The target was the Immunity protein 63 domain-containing protein from Paenibacillus.

Target sequence: MIYHANQIIEKITTLLQKTTIYDQQHHMKWVRAPFFDQEPFELSPYVQITDEGYVLQMYERNVQMLNKLTTDVDDVVYWILEDTIQLILHTDRLQRQQDSSYTARDEISIEEQANQAFSEIGGIYEQWHHQHRRSTLETP

Starting nanobody, numbered sequentially along the chain: QVQLQESGGGLVQAGGSLRLSCAASGSSYRIFFMGWYRQAPGKQREFVAISGIWEDYYAGSVKGRFTISRDNAKNTVYLQMNSLEPEDTAVYYCNVATPGKEYWGQGTQVTVSA

Predicted starting complex, target first:
Amino acid sequence: MIYHANQIIEKITTLLQKTTIYDQQHHMKWVRAPFFDQEPFELSPYVQITDEGYVLQMYERNVQMLNKLTTDVDDVVYWILEDTIQLILHTDRLQRQQDSSYTARDEISIEEQANQAFSEIGGIYEQWHHQHRRSTLETP
Amino acid sequence: QVQLQESGGGLVQAGGSLRLSCAASGSSYRIFFMGWYRQAPGKQREFVAISGIWEDYYAGSVKGRFTISRDNAKNTVYLQMNSLEPEDTAVYYCNVATPGKEYWGQGTQVTVSA
């Protein structure tokens, strides 16, 4: 069964809402971008939904770096979770740095914060995060 | 493994301008952010400017004087530093963030004389 983009987005946002880091009002646009935003950022995730499945795509300097077909919607959900959680964590840190004078705050590492977010989500996505499955998905 | 090559530092009089650049190579991972931190002698490293995916971020002390820009075709970030003040004297470090990792350049000295 091939899911529509909005069905996949709803699953992702439901999972993210389990985490302490997610804010629907501010972060929903990042979950939607891989499905609707055609603006090419370097190696941004794109998902093309076809009758055969889901095509995971990335581009660098107008060169297609990834074009991988999967029929497993959980690959898509996991892939977008990894990217979105990293974006949230890095962006929140930059906002705190921009709001401070010039002293970095003592914080839990991005890696530790990502591990915590995935533990709040649980299930196969937590397992795949600990197995570093993102690297496998991003291998052509 | 990302490798960073910084350039553009030097000595300049107050009120002058410099342009820093940092080229990233060897990345097979998405680059989320590219930008600059600085460290003056005896002080902690401080944020200067970061070019992000959707927006750019500036420290309050440089906002309006410094402009960050990125050339994605070259994986290069630039920092245009105008109206330089002696307080801007520091080693400027390129910073690149990828999923799960950050990379730092070797640093380039900027010295602003009165």

The structures and binding effects described here all come from prediction, and none was measured.

The first variant was Ile53→Ala + Tyr57→Phe, both in the nanobody's CDR2. Ile53 had rested against the target's Phe41, and Tyr57 against its helical residues Leu94 and Gln98. The pair was predicted to improve binding and became the running best. Ala53 still reached Phe41, while Phe57 kept the tyrosine's partners and added the target's Gln95. The binder's Arg30 also came into contact with Phe41. Removing the hydroxyl may have let the ring settle more closely against the helix, although the smaller residue at 53 could equally have been responsible.

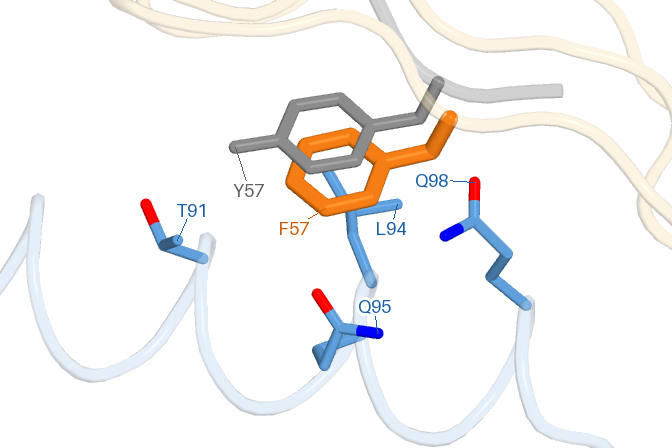
Tyr57→Phe beside the target's Thr91, Leu94, Gln95 and Gln98, with the old side chain in gray, the new one in orange and target residues in blue. Only one of the repeated predictions is pictured each time, with dashes for its possible hydrogen bonds; the text goes by what most predictions agree on, which may be fewer bonds.

Next came Trp54→Tyr + Pro99→Arg. Trp54, in CDR2, had lain against the target's Trp30, and Pro99, in CDR3, against its Arg134. The calculation disfavored this variant, and the pose shifted. Tyr54 touched the target's Lys29 and Trp30. Arg99 formed salt bridges to the target's Asp83 and Glu138 and a hydrogen bond to the backbone of Leu43, but sat near the like charge of Arg134. Meanwhile the binder's Arg30 lost its own salt bridge to Asp83. The two binder arginines may have competed for one acidic site, so that the new bonds came at the expense of existing ones.

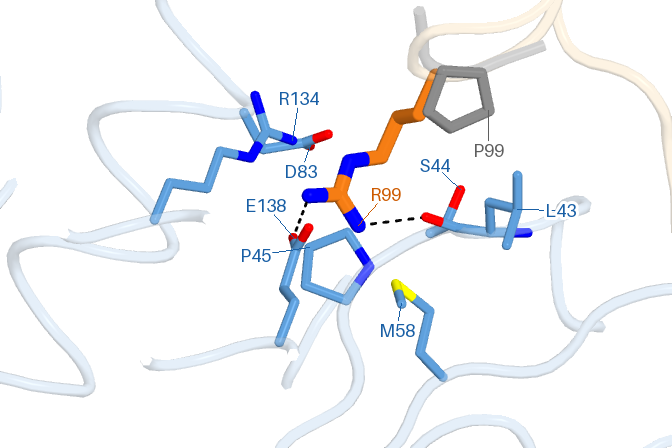
Pro99→Arg, with the old binder laid onto the new pose, among the target's Leu43, Ser44, Pro45, Asp83, Arg134 and Glu138.

Phe33→Pro altered a CDR1 residue that had leaned on the target's His90 and Leu94. It was predicted to be severely damaging, and no reliable complex emerged. Proline lacks a backbone amide hydrogen and restricts the chain's geometry, so it may have distorted the end of CDR1.

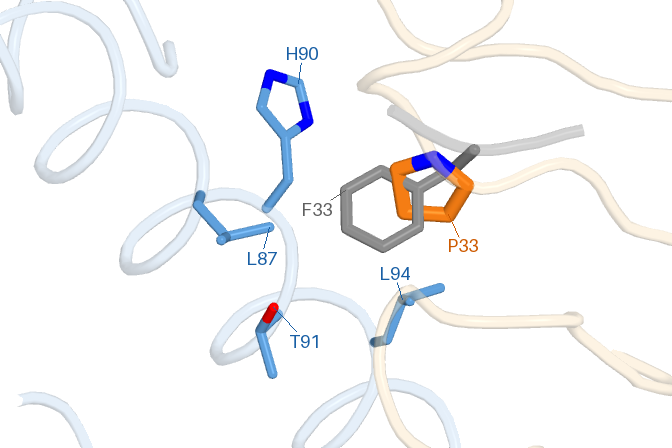
Phe33→Pro near the target's Leu87, His90, Thr91 and Leu94.

Asp56→Tyr + Phe57→Leu changed neighboring CDR2 residues. Asp56 had only grazed the target's Gln98, whereas Phe57 had covered Leu94, Gln95 and Gln98. The predicted loss was large, and the nanobody could not be placed with confidence. Losing the flat ring at 57 was a plausible cause, though this pair could not separate it from the added bulk at 56.

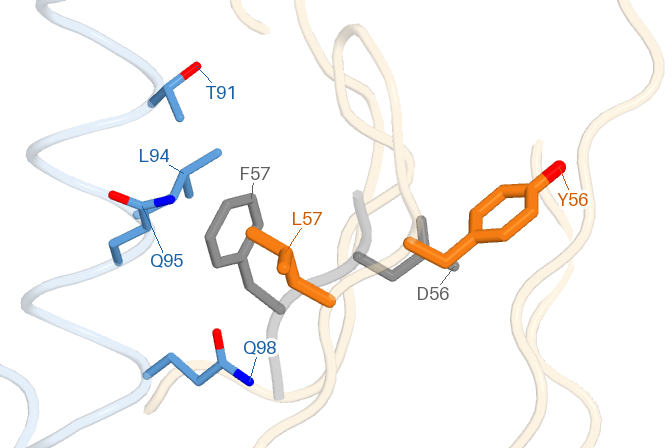
Asp56→Tyr + Phe57→Leu with the target's Thr91, Leu94, Gln95 and Gln98.

Arg30→Lys + Phe33→Ile followed, both in CDR1. Arg30 had formed a salt bridge with the target's Asp83 while touching Phe41, Leu43, Ser44, Pro45 and Leu87, and Phe33 had met His90 and Leu94. This variant was predicted to impair binding greatly, again without a dependable pose. Lysine keeps the charge but lacks arginine's broad guanidinium group, and isoleucine branches close to the backbone. Either difference might have spoiled the fit.

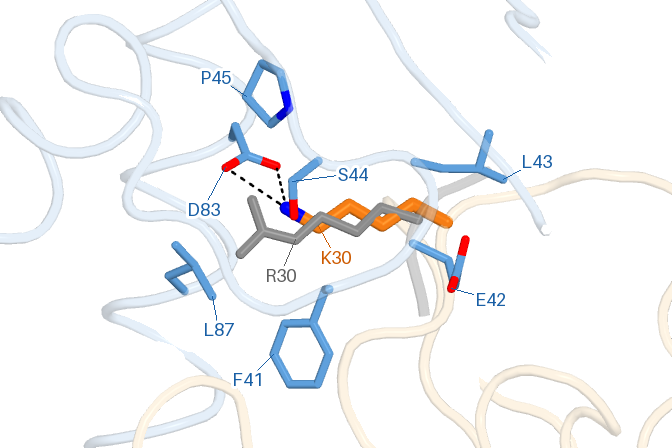
Arg30→Lys beside the target's Phe41, Leu43, Ser44, Pro45, Asp83 and Leu87.

In Phe33→Ser + Pro99→Leu, the replaced residues were the ring against the target's His90 and Leu94 and the proline against its Arg134. The result was a large predicted gain, and this variant became the running best. Ser33 made only slight contact with Leu94, while Leu99 kept Arg134 and also reached the target's Gln86. The binder's Phe32 picked up the target's His90 and left Asp83, and Arg30 left Phe41. Serine may have made room for Phe32, and leucine may have extended the CDR3 contact without adding charge. Neither replacement could be credited alone, but the ring at 33 was evidently dispensable in this combination.

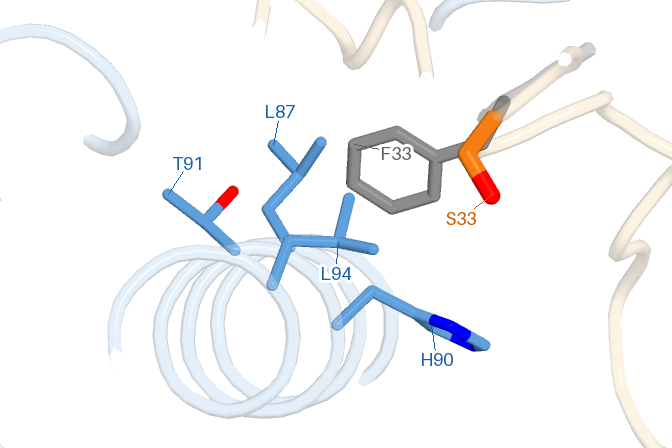
Phe33→Ser near the target's Leu87, His90, Thr91 and Leu94.

Ile50→Leu + Phe57→Leu involved CDR2 residues that both touched the target's Leu94, with Phe57 also spanning Gln95 and Gln98. The calculation strongly disfavored the pair and found no convincing binding mode. Both replacements were still hydrophobic, which suggested that shape mattered here. Leu57 was shared with an earlier loss, so the effect of Leu50 remained unclear.

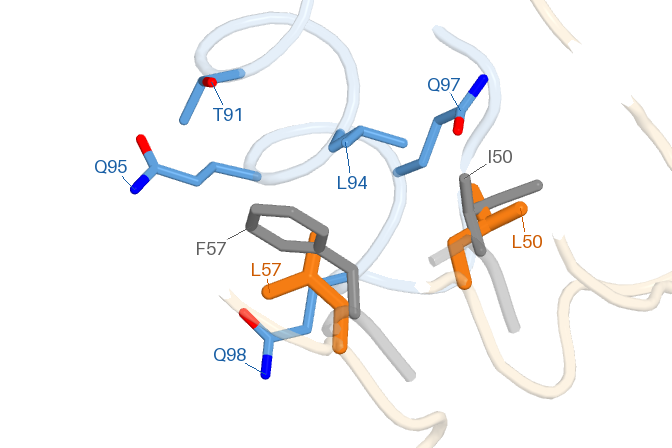
Ile50→Leu + Phe57→Leu with the target's Thr91, Leu94, Gln95, Gln97 and Gln98.

The next variant was Phe32→Ile + Thr98→Val. Phe32 had sat against the target's Gln86, Leu87 and His90, while Thr98, in CDR3, had just brushed His90. It was predicted to bind more weakly than the running best. Ile32 retained Gln86 and His90 but lost Leu87, and Val98 had no consistent partner. The binder's Leu99 also lost Gln86, although Arg30 gained the target's Pro45. The smaller isoleucine probably covered this stretch of helix less well, but removing the threonine hydroxyl may have contributed.

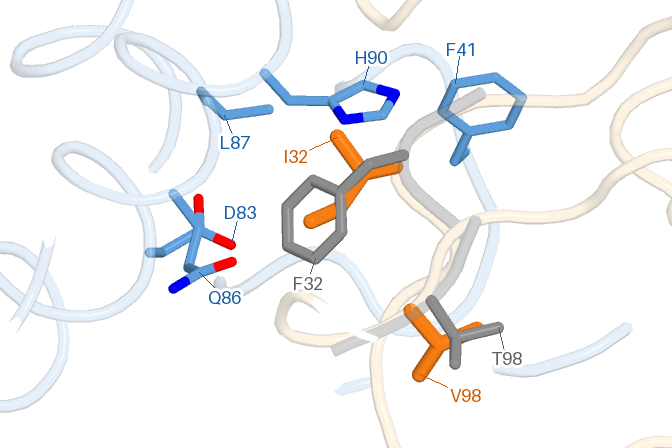
Phe32→Ile + Thr98→Val near the target's Phe41, Asp83, Gln86, Leu87 and His90.

Phe57→His was a single replacement of the ring lying over the target's Leu94, Gln95 and Gln98. It was predicted to be very damaging, leaving the complex too uncertain to interpret. Histidine is flat and aromatic but smaller and more polar, and probably made a poor cover for the nonpolar Leu94.

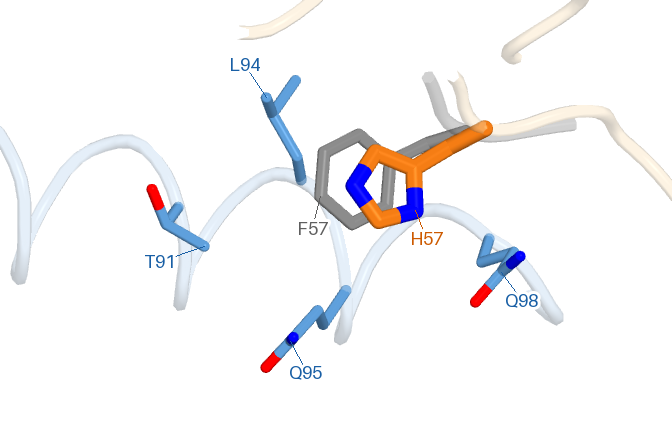
Phe57→His beside the target's Thr91, Leu94, Gln95 and Gln98.

Tyr29→Gln + Phe57→Thr combined a change at that same site with one in CDR1, where Tyr29 had made only marginal contact with the target's Leu43 and Glu138. A large loss was predicted, with no trustworthy placement of the binder. Threonine was probably too short to span the surface that the phenyl ring had covered, though a contribution from Gln29 could not be excluded.

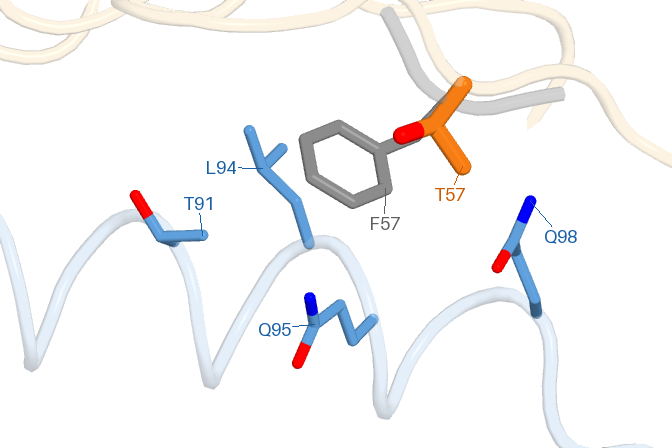
Phe57→Thr beside the target's Thr91, Leu94, Gln95 and Gln98.

Phe57→Leu was then made by itself, again replacing the ring against the target's Leu94, Gln95 and Gln98. It was predicted to bind far more weakly, and the pose could not be resolved. This replacement alone could therefore account for the losses in both earlier pairs that contained it. Taken with histidine and threonine, it suggested that the site needed a broad, flat, hydrophobic face.

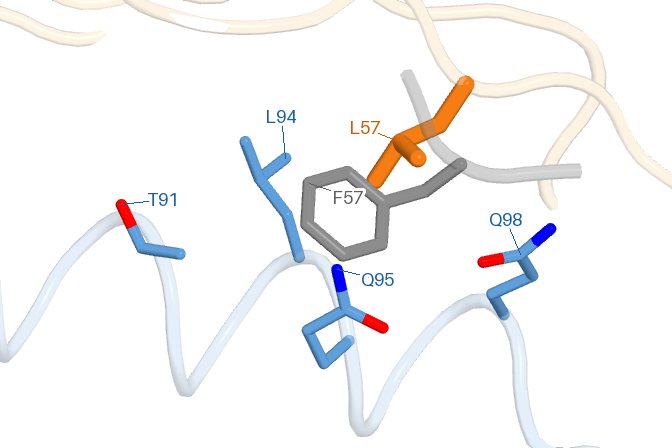
Phe57→Leu beside the target's Thr91, Leu94, Gln95 and Gln98.

Ser33→Arg replaced a residue that had scarcely reached the target's Leu94. The calculation strongly disfavored it. Arg33 lay against Leu94 and hydrogen-bonded to the target's His90, and the binder's Arg30 gained Leu87, but Leu99 lost contact with the target's Arg134. The added contacts did not explain the outcome. Since phenylalanine had fitted here in earlier designs, the cost may have come less from size than from partly burying a charge and disturbing CDR3.

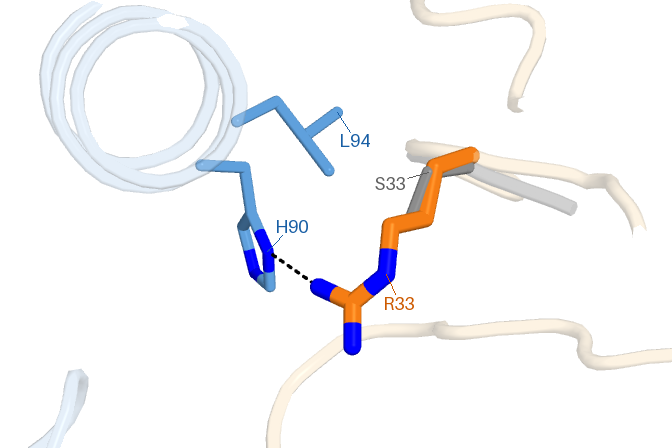
Ser33→Arg with the target's His90 and Leu94.

Arg30→Met + Ala97→Met came next. Arg30 had touched the target's Leu43 and Ser44 and paired with Asp83, and Ala97, in CDR3, had been at the fringe of His90. The pair was predicted to impair binding substantially. Met30 contacted the target's Phe41, Leu43 and Ser44 but could not form the salt bridge. Met97 pressed against His90, and the binder's Trp54 lost the target's Glu39. Leaving Asp83 without its charged partner was a likely cause, though crowding at 97 was also possible.

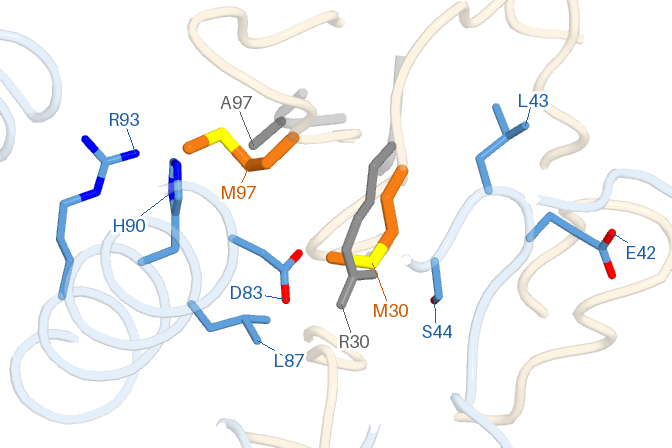
Arg30→Met + Ala97→Met among the target's Leu43, Ser44, Asp83, Leu87, His90 and Arg93.

Trp54→Gln exchanged the indole that had rested on the target's Trp30 and Glu39. This was a predicted loss. Gln54 touched and hydrogen-bonded to the target's Lys29 but gave up both former partners. An exposed hydrogen bond probably could not repay the lost aromatic contact.

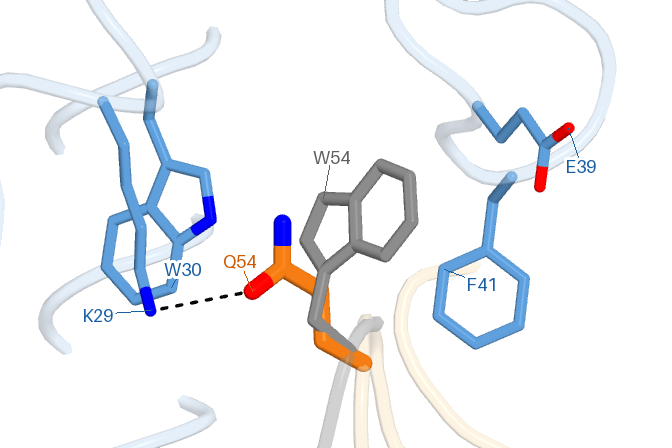
Trp54→Gln near the target's Lys29, Trp30, Glu39 and Phe41.

Gly100→Arg changed a CDR3 residue that had no persistent contact with the target in the running best. It was predicted to be advantageous and was carried forward. Arg100 hydrogen-bonded to the target's Ser135, and the binder's Phe57 gained Thr91, while a backbone hydrogen bond from its Ala73 to the target's Arg61 disappeared. The long side chain seemed to reach a new polar partner without displacing Arg30 from Asp83. Replacing glycine may also have steadied the loop.

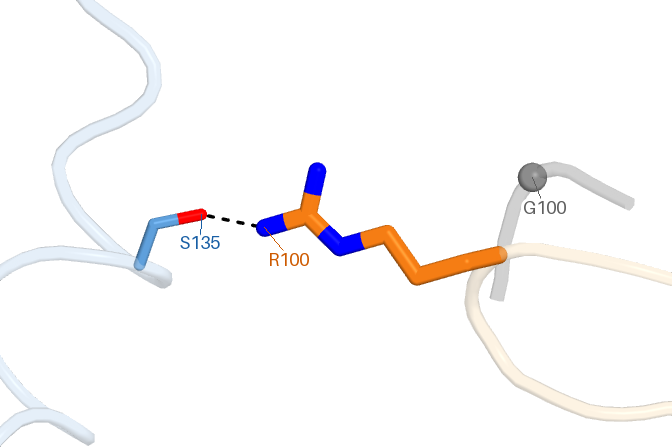
Gly100→Arg with the target's Ser135.

In Ala53→Tyr + Ala97→Tyr, the first alanine had touched the target's Glu39 and Phe41, and the second had lightly met His90. This variant was predicted to bind much more weakly. Tyr53 contacted the target's Phe41 and Leu87, and Tyr97 lay against His90. However, the binder lost the contact from Trp54 to Glu39 and the hydrogen bonds from Glu55 to His26 and from the Ala24 backbone to Arg61. One or both rings may have wedged the surfaces apart.

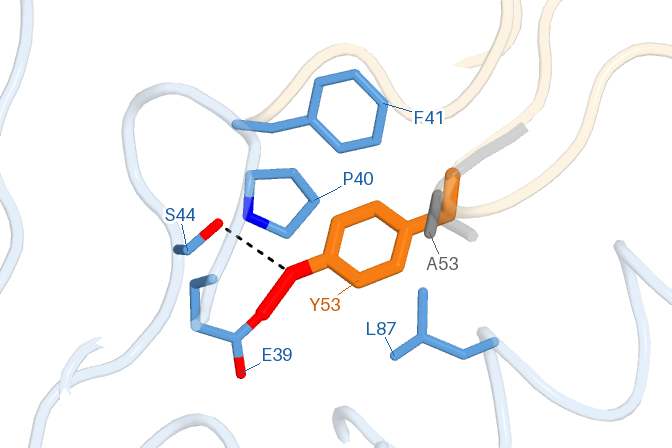
Ala53→Tyr among the target's Glu39, Pro40, Phe41, Ser44 and Leu87.

The best design overall carried Phe33→Ser + Ile53→Ala + Tyr57→Phe + Pro99→Leu + Gly100→Arg. It had a confidently modelled interface and was predicted to bind far more tightly than the starting nanobody.

Final sequence: QVQLQESGGGLVQAGGSLRLSCAASGSSYRIFSMGWYRQAPGKQREFVAISGAWEDFYAGSVKGRFTISRDNAKNTVYLQMNSLEPEDTAVYYCNVATLRKEYWGQGTQVTVSA

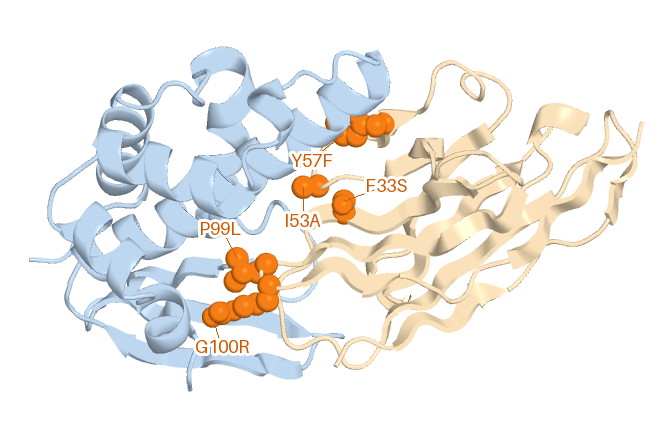
The whole final complex, with the target in pale blue, the binder in pale orange and the side chains that differ from the start as orange spheres.

The predictions favored a binder that covered the target's helix from Asp83 to Gln98. The clearest preference was for phenylalanine at binder position 57, over the target's Thr91, Leu94, Gln95 and Gln98, where smaller or aliphatic residues were strongly disfavored. Tryptophan at 54 suited the target's Trp30, and arginine at 100 suited its Ser135. Paired replacements gave less direct support for arginine at 30 against the target's Asp83, phenylalanine at 32 against Gln86, Leu87 and His90, leucine at 99 against Gln86 and Arg134, and small residues at 33, 53 and 97. The binder's Tyr37, Phe47 and Tyr58 engaged the target's Gln97 and Gln98, and its Glu102 paired with Arg93, but these positions were never varied.

The calculations argued against proline or arginine at binder position 33 and, more tentatively, against arginine at 99 or added bulk at 53 and 97. New contacts were generally not favored when they came at the cost of the aromatic contacts or the salt bridge to the target's Asp83.